Substitutions in a minibinder for a bacterial flavin-dependent oxidoreductase

The target is a bacterial flavin-dependent oxidoreductase of the luciferase-like monooxygenase (LLM) class. Its site combines exposed strands, a largely nonpolar helical surface and an arginine-bearing edge.

Target sequence: MEVGLQLIFSSYGWEDVSDATVYAQELAMAELAEELGFDAIWPTEHHFFDYSFCPDNLELLAYVAGRTNRIGLGTAAVILPWNDPLRVAEKVAMLDLVSGGRVRFGMGRGLSQREFAPFQGIAMEESRDRFDEASVMIVDALRTGFIEGDGPMYV

The starting design has 86 residues: MEIIVFDDDDDDDDDDDDEPGLKAQIILRLKNPSFDDDRADLRRIRRAVFGKKFKNLEEAKEFAKKAAKEFPDGDFHFFVVRLKPI

A model of the two together, with the target as the first chain:
Amino acid sequence: MEVGLQLIFSSYGWEDVSDATVYAQELAMAELAEELGFDAIWPTEHHFFDYSFCPDNLELLAYVAGRTNRIGLGTAAVILPWNDPLRVAEKVAMLDLVSGGRVRFGMGRGLSQREFAPFQGIAMEESRDRFDEASVMIVDALRTGFIEGDGPMYV
Amino acid sequence: MEIIVFDDDDDDDDDDDDEPGLKAQIILRLKNPSFDDDRADLRRIRRAVFGKKFKNLEEAKEFAKKAAKEFPDGDFHFFVVRLKPI
């Protein structure tokens, strides 16, 4: 069985811990996980949230890809309603190419009304429909190299 | 590349939980990590779970629950994901 490490970019309530310190520690944990033989890292996606703050886990993984050689680069998860499906497909494909095939693409729909509120035009009530439509579009694009939207949420 | 769906309310899954060649991963989350002492805890946990094999996803979830109880001072969460090739 394989073992991964989740990275949540949280201060865990420690006083006087800056965002820079949180990021430095979580990135050091990613490199340590490879040294110790973990099979993948799994950064989360959160926006404007005190508990955890990593707004673009794919961007973070591009940085880690350049500093590691073998560890799997997972997302737990990319929240599809908060991201353009075309951009997700392109970024995942590029990360997999530059990392030598290490991507573990995890998709989610988001469960926090607080994080939906800043995204104008995207209601949490739509999260299931947006996820269901975007996930098919992204998977088809990764298989074929083409992205097409023909549903009510994406065109 | 491999795909994972993180969806906690999808209970209409068919028989793909028991498909031959299922690839699973236990994911460790540190609840309250010490920013200075994580290395020894990670090594201990990695040794405890390394090389374990399971018949299905449910057996892996049972192991993860037991492993979390065996490491109470580490404040760990374990969950299992399916890795499906694209």

The binder's first strand pairs with target Phe105 and Met107, its second with target Glu2, Gly4 and Gln6, and its first helix covers target Met29, Leu32 and Leu36. All structures, and all judgments of whether binding rises, falls or holds, come from computation rather than measurement. Each mutant is made from and compared with the reference, the best design so far, and substitutions always name binder residues.

The first mutant, p.Pro33Asp, replaces a loop proline that rests against target Tyr12. Predicted binding is essentially unchanged. Asp33 gives up that contact and forms a backbone hydrogen bond with target Trp14, apparently an even exchange. The starting design remains the reference.

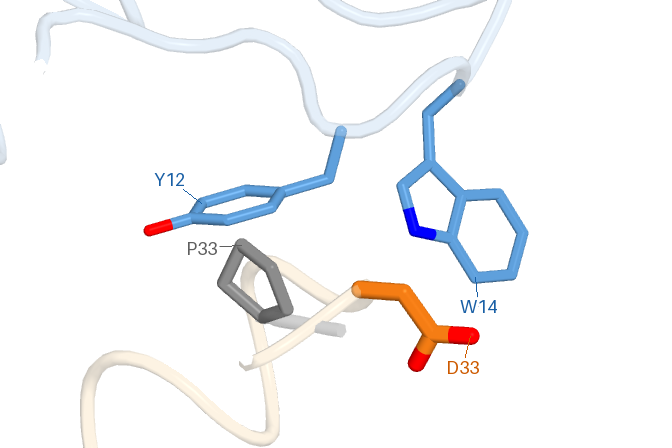
The p.Pro33Asp site near target Tyr12 and Trp14, with the old binder overlaid on the new pose, the old side chain gray, the new one orange and target residues blue. The close-ups each come from a single predicted structure, whose polar contacts are dashed; the discussion ignores those that don't recur across predictions.

In p.Asp7Met + p.Leu83Trp, the outgoing loop aspartate forms a salt bridge with target Arg128, and the third-strand leucine touches target Trp42. The pair leaves predicted binding about where it was. Neither new residue finds a steady partner, and the binder shifts position. Those lost contacts may be dispensable, though the individual effects cannot be separated. Neither substitution is kept.

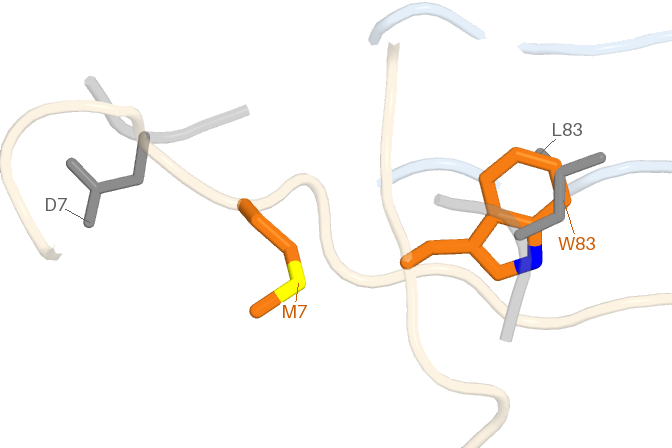
The p.Asp7Met + p.Leu83Trp mutant with the old binder overlaid, no target residue being near enough to draw.

The substitution p.Gln25Met alters a second-strand residue that lies along target Glu2, Val3, Gly4 and Trp42, hydrogen bonding to all but the valine. Predicted binding shows no real change. Met25 covers the same surface plus target Ala40, without the hydrogen bonds, suggesting that nonpolar contact can stand in for them. The reference retains glutamine.

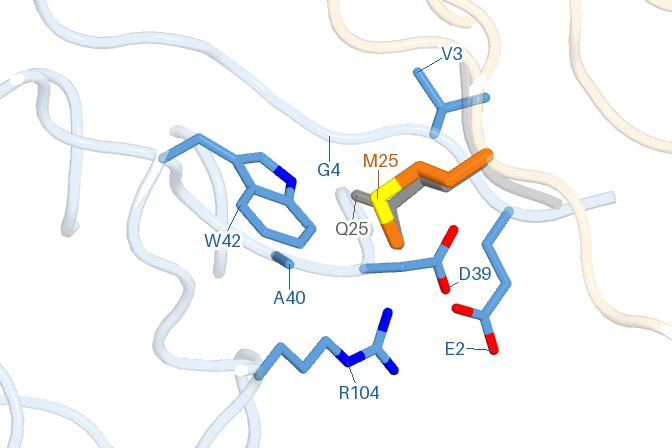
The p.Gln25Met site beside target Glu2, Val3, Gly4, Ala40 and Trp42.

Next, p.Asp8Glu lengthens an acidic loop residue that leans on target Leu111. Predicted binding holds level. Glu8 only grazes the leucine, while binder Leu30 picks up target Leu5. An acid has little to offer a nonpolar partner, so the weakened contact probably matters little. The substitution is dropped.

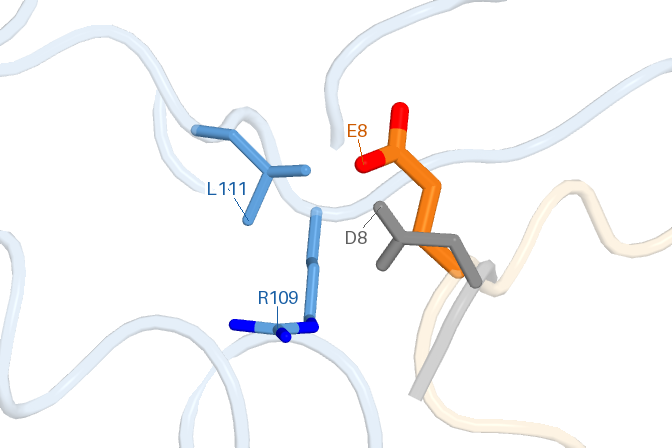
The p.Asp8Glu site with target Arg109 and Leu111.

The mutant p.Phe50Lys changes a loop residue just beyond the first helix that has no lasting contact with the target. Predicted binding is improved. Lys50 has no steady partner either, and binder Lys52 and Phe63 lose their contacts with target Met1, so the interface does not explain the gain. Lysine may simply suit an exposed position better than an aromatic ring does. This mutant becomes the reference.

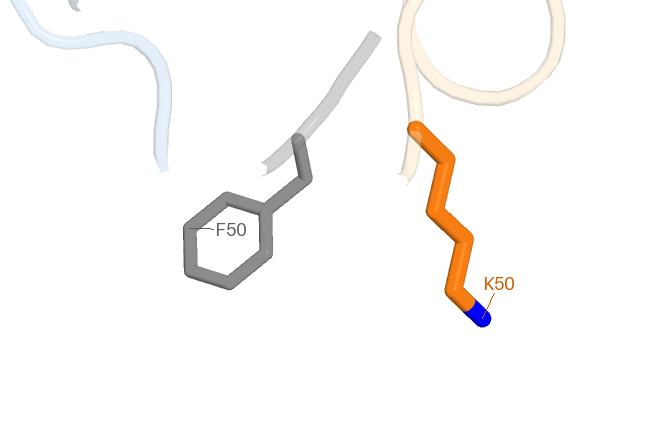
The p.Phe50Lys site, with no target residue close enough to show.

At the binder's C terminus, p.Ile86Tyr replaces a residue that nestles against target Leu142 and makes a backbone hydrogen bond with target Arg143. Predicted binding is reduced. Tyr86 lies instead against target Met107, Ser135 and Val139. The larger ring probably cannot occupy the isoleucine's place, and its new contacts seem not to repay the loss. Isoleucine stays.

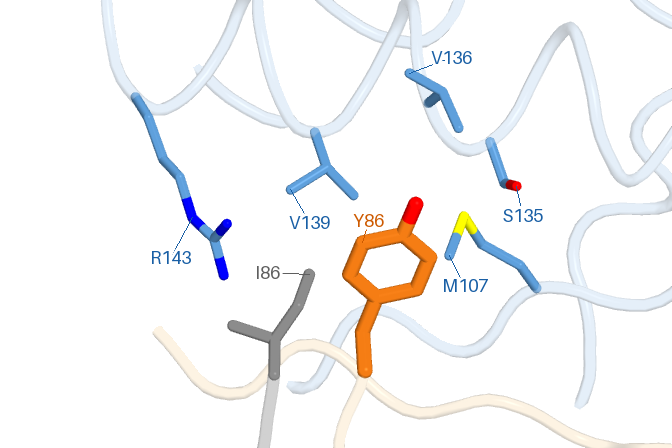
The p.Ile86Tyr site among target Met107, Ser135, Val139 and Arg143, with the old binder overlaid.

With p.Asp9Glu, the residue changed is a loop aspartate that forms salt bridges with target Arg109 and Arg128. The result is no appreciable change in predicted binding. Glu9 makes no stable contact despite its identical charge, and binder Ala60 now meets target Met1. Exposed salt bridges compete with water, which may be why losing these costs so little. The reference stands.

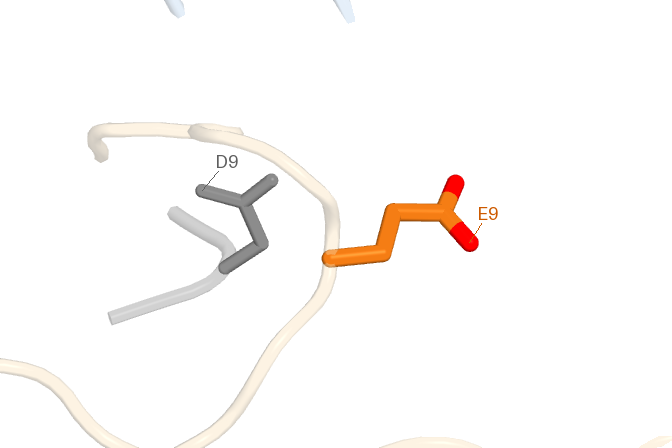
The p.Asp9Glu site with the old binder overlaid and no target residue within drawing range.

In the first helix, p.Arg46Leu replaces an arginine that lies against target Phe38. Here predicted binding is improved. Leu46 fits among target Val3, Leu36, Gly37 and Phe38, a nonpolar patch that likely accommodates leucine more readily than a charge. Nearby, binder Lys50 gains a salt bridge with target Asp39 and a hydrogen bond to the backbone of target Gly37, although the helix loses contacts with target Val17 and Met29. Leu46 joins Lys50 in the reference.

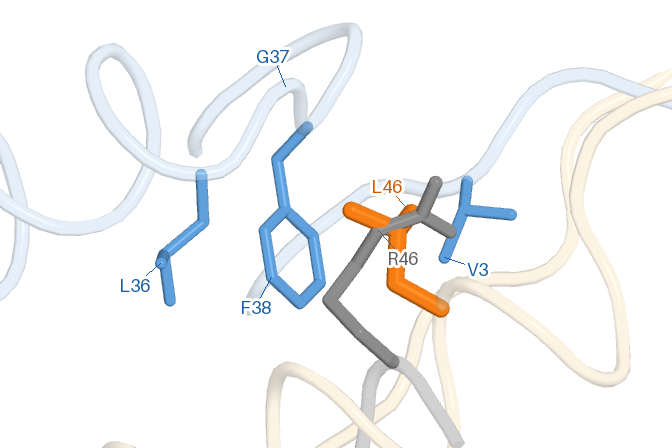
The p.Arg46Leu site with target Val3, Leu36, Gly37 and Phe38.

The substitution p.Ile4Ala shortens a first-strand residue whose side chain touches target Trp42 and Arg104 and whose backbone pairs with target Phe105 and Met107. Predicted binding is much the same. Ala4 loses the side-chain contacts but preserves the pairing, and binder Val81 now reaches target Trp42. The backbone thus seems to matter more than the side chain here. Alanine is not adopted.

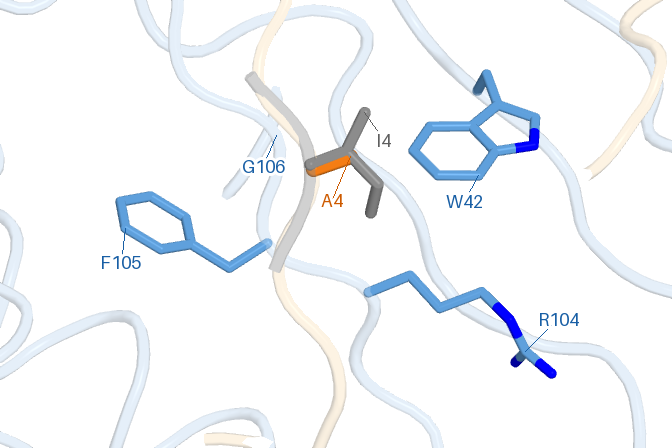
The p.Ile4Ala site facing target Trp42, Arg104, Phe105 and Gly106.

Both parts of p.Ala24Leu + p.Ile27Leu fall in the second strand, where the alanine scarcely reaches target Met1 and Glu2 and the isoleucine contacts target Gln6 and Trp42. Together they leave predicted binding about unchanged. Leu24 meets target Met1 and pairs its backbone with target Glu2, while Leu27 retains only target Trp42. A gain and a loss may cancel, but neither substitution is examined alone. Both are set aside.

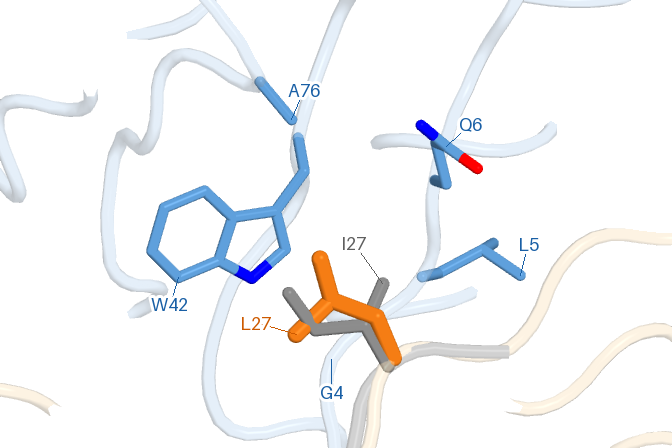
The p.Ile27Leu site of the double mutant, near target Gly4, Leu5, Gln6, Trp42 and Ala76.

The mutant p.Pro33Arg returns to the loop proline beside target Tyr12. Predicted binding is improved. Arg33 keeps the tyrosine contact, extends to target Met29, forms a salt bridge with target Glu26 and makes a backbone hydrogen bond with target Trp14. Aspartate made that hydrogen bond without benefit, so the advantage probably lies in arginine's length and positive charge. Binder Leu42 also regains target Met29. Arg33 is carried forward.

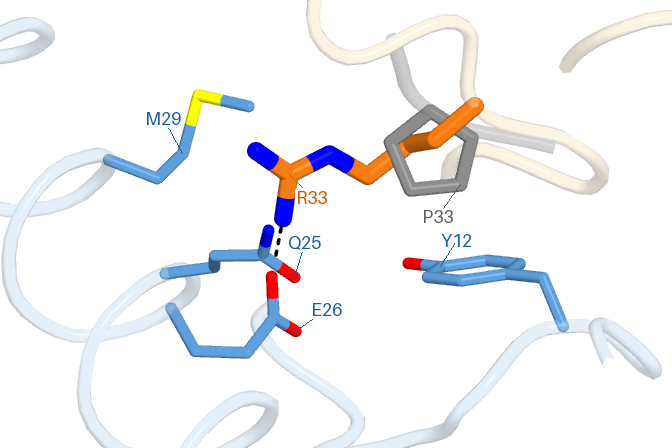
The p.Pro33Arg site with target Tyr12, Gln25, Glu26 and Met29.

In the first strand, p.Glu2Ile replaces a glutamate that forms a salt bridge with target Arg104 and pairs its backbone with target Phe105. This time predicted binding is reduced. Ile2 keeps only the backbone pairing, and binder Leu83 loses target Trp42, among other small rearrangements. A nonpolar side chain is probably a poor match for this charged part of the target. The reference is kept.

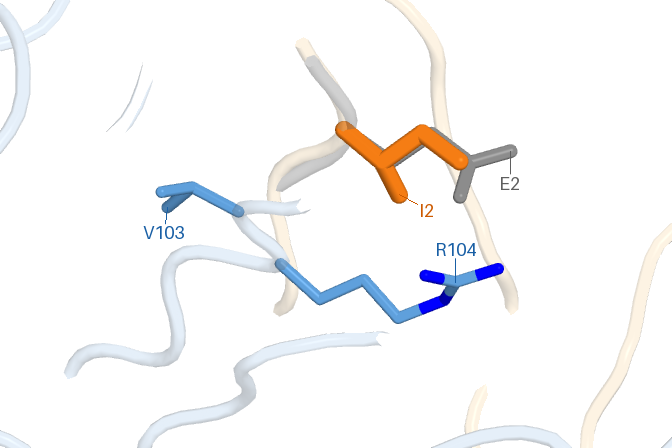
The p.Glu2Ile site next to target Val103 and Arg104.

At the end of the second strand, p.Arg29Asn replaces an arginine lying against target Gln6. Predicted binding barely moves. Asn29 hydrogen bonds to the same glutamine, and neighboring binder Leu30 trades target Tyr12 for target Leu5. Either polar side chain appears adequate, and the reference keeps arginine.

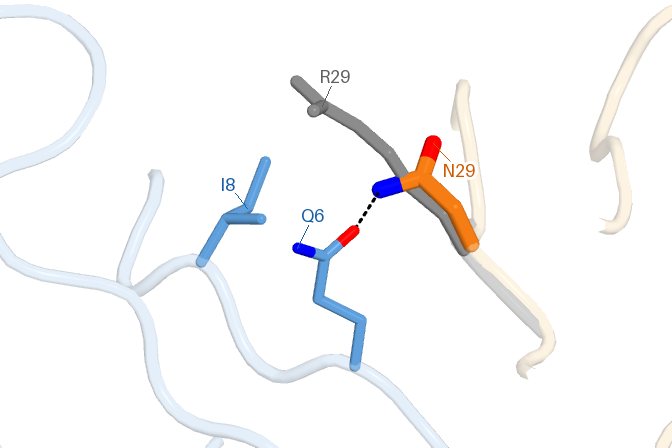
The p.Arg29Asn site with target Gln6 and Ile8.

The mutant p.Glu2Lys + p.Gln25Leu changes both the glutamate bridged to target Arg104 and the glutamine that lies along target Glu2 to Gly4 and hydrogen bonds to target Trp42. Predicted binding is improved. Lys2 keeps its backbone pairing and forms a salt bridge with target Glu2, despite sitting near the like charge of target Arg104. Leu25 touches target Met1 and pairs its backbone with target Glu2 and Gly4, a role previously held by binder Ile26.

The second strand has evidently slipped by one residue, and in the new arrangement binder Arg29 takes over from Arg33 as the partner of target Glu26. The new register may fit better, but neither substitution can be credited alone. Both enter the reference.

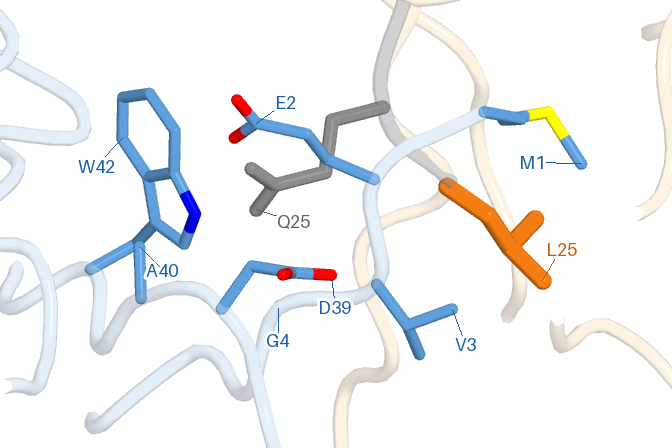
The p.Gln25Leu site of the double mutant, with target Met1, Glu2, Val3, Gly4 and Trp42.

The substitution p.Lys31Glu reverses the charge of a loop residue that just brushes target Tyr12. Predicted binding is greatly reduced. Glu31 makes only glancing contact with target Tyr12 and Tyr51. Elsewhere, binder Asp7 loses its salt bridge with target Arg109, and binder Ala24 and Ile27 lose contact with target Glu2 and Leu5, respectively. The local contacts do not account for so large a fall, although another acid in an already acidic binder might unsettle the loop. Lysine is retained.

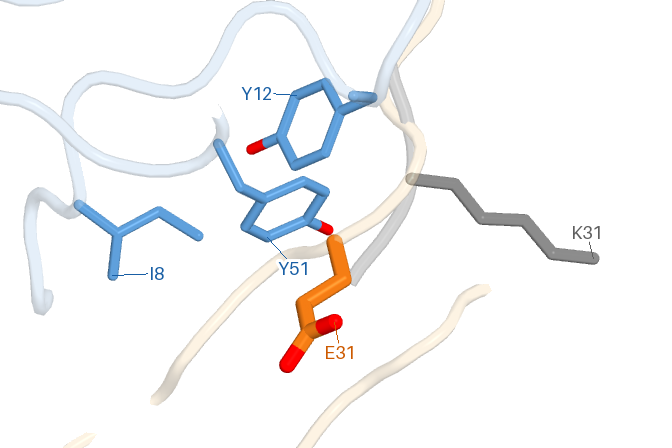
The p.Lys31Glu site near target Ile8, Tyr12 and Tyr51.

The best design overall is therefore p.Glu2Lys + p.Gln25Leu + p.Pro33Arg + p.Arg46Leu + p.Phe50Lys. Its interface is modelled with confidence, and its predicted binding is greatly improved over the start.

Final sequence: MKIIVFDDDDDDDDDDDDEPGLKALIILRLKNRSFDDDRADLRRILRAVKGKKFKNLEEAKEFAKKAAKEFPDGDFHFFVVRLKPI

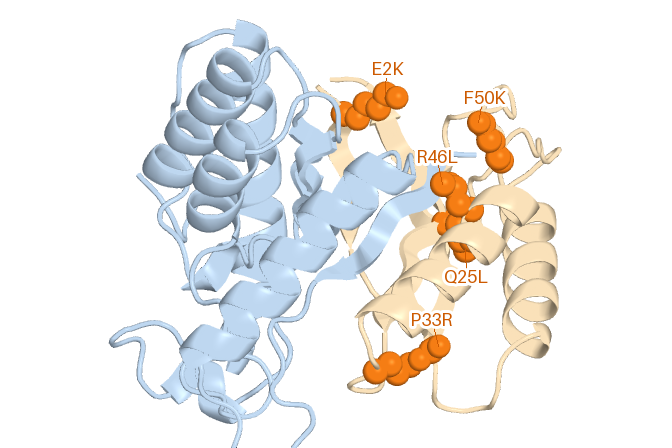
The final complex, with the target pale blue, the binder pale orange and side chains that differ from the start as orange spheres.

For this target, the predictions favor a binder that pairs with its exposed strands: binder Lys2, Ile4 and Phe6 along target Phe105 and Met107, and binder Lys23, Leu25 and Ile27 along target Glu2, Gly4 and Gln6. Nonpolar side chains complete the modelled interface, with binder Phe6 against target Trp42, Phe35 and Leu42 on the helical face, and Leu46 in the patch around target Val3 and Phe38. A compact aliphatic residue suits binder position 86, beside target Leu142.

Around the rim, the predictions favor a charged side chain at binder position 2, where target Glu2 and Arg104 offer partners of either sign, an arginine within reach of target Glu26, and lysine at binder positions 31 and 50. Single changes at binder positions 4, 8, 9 and 29 make little predicted difference. The choices to avoid are isoleucine at binder position 2, tyrosine at 86 and, most of all, glutamate at 31.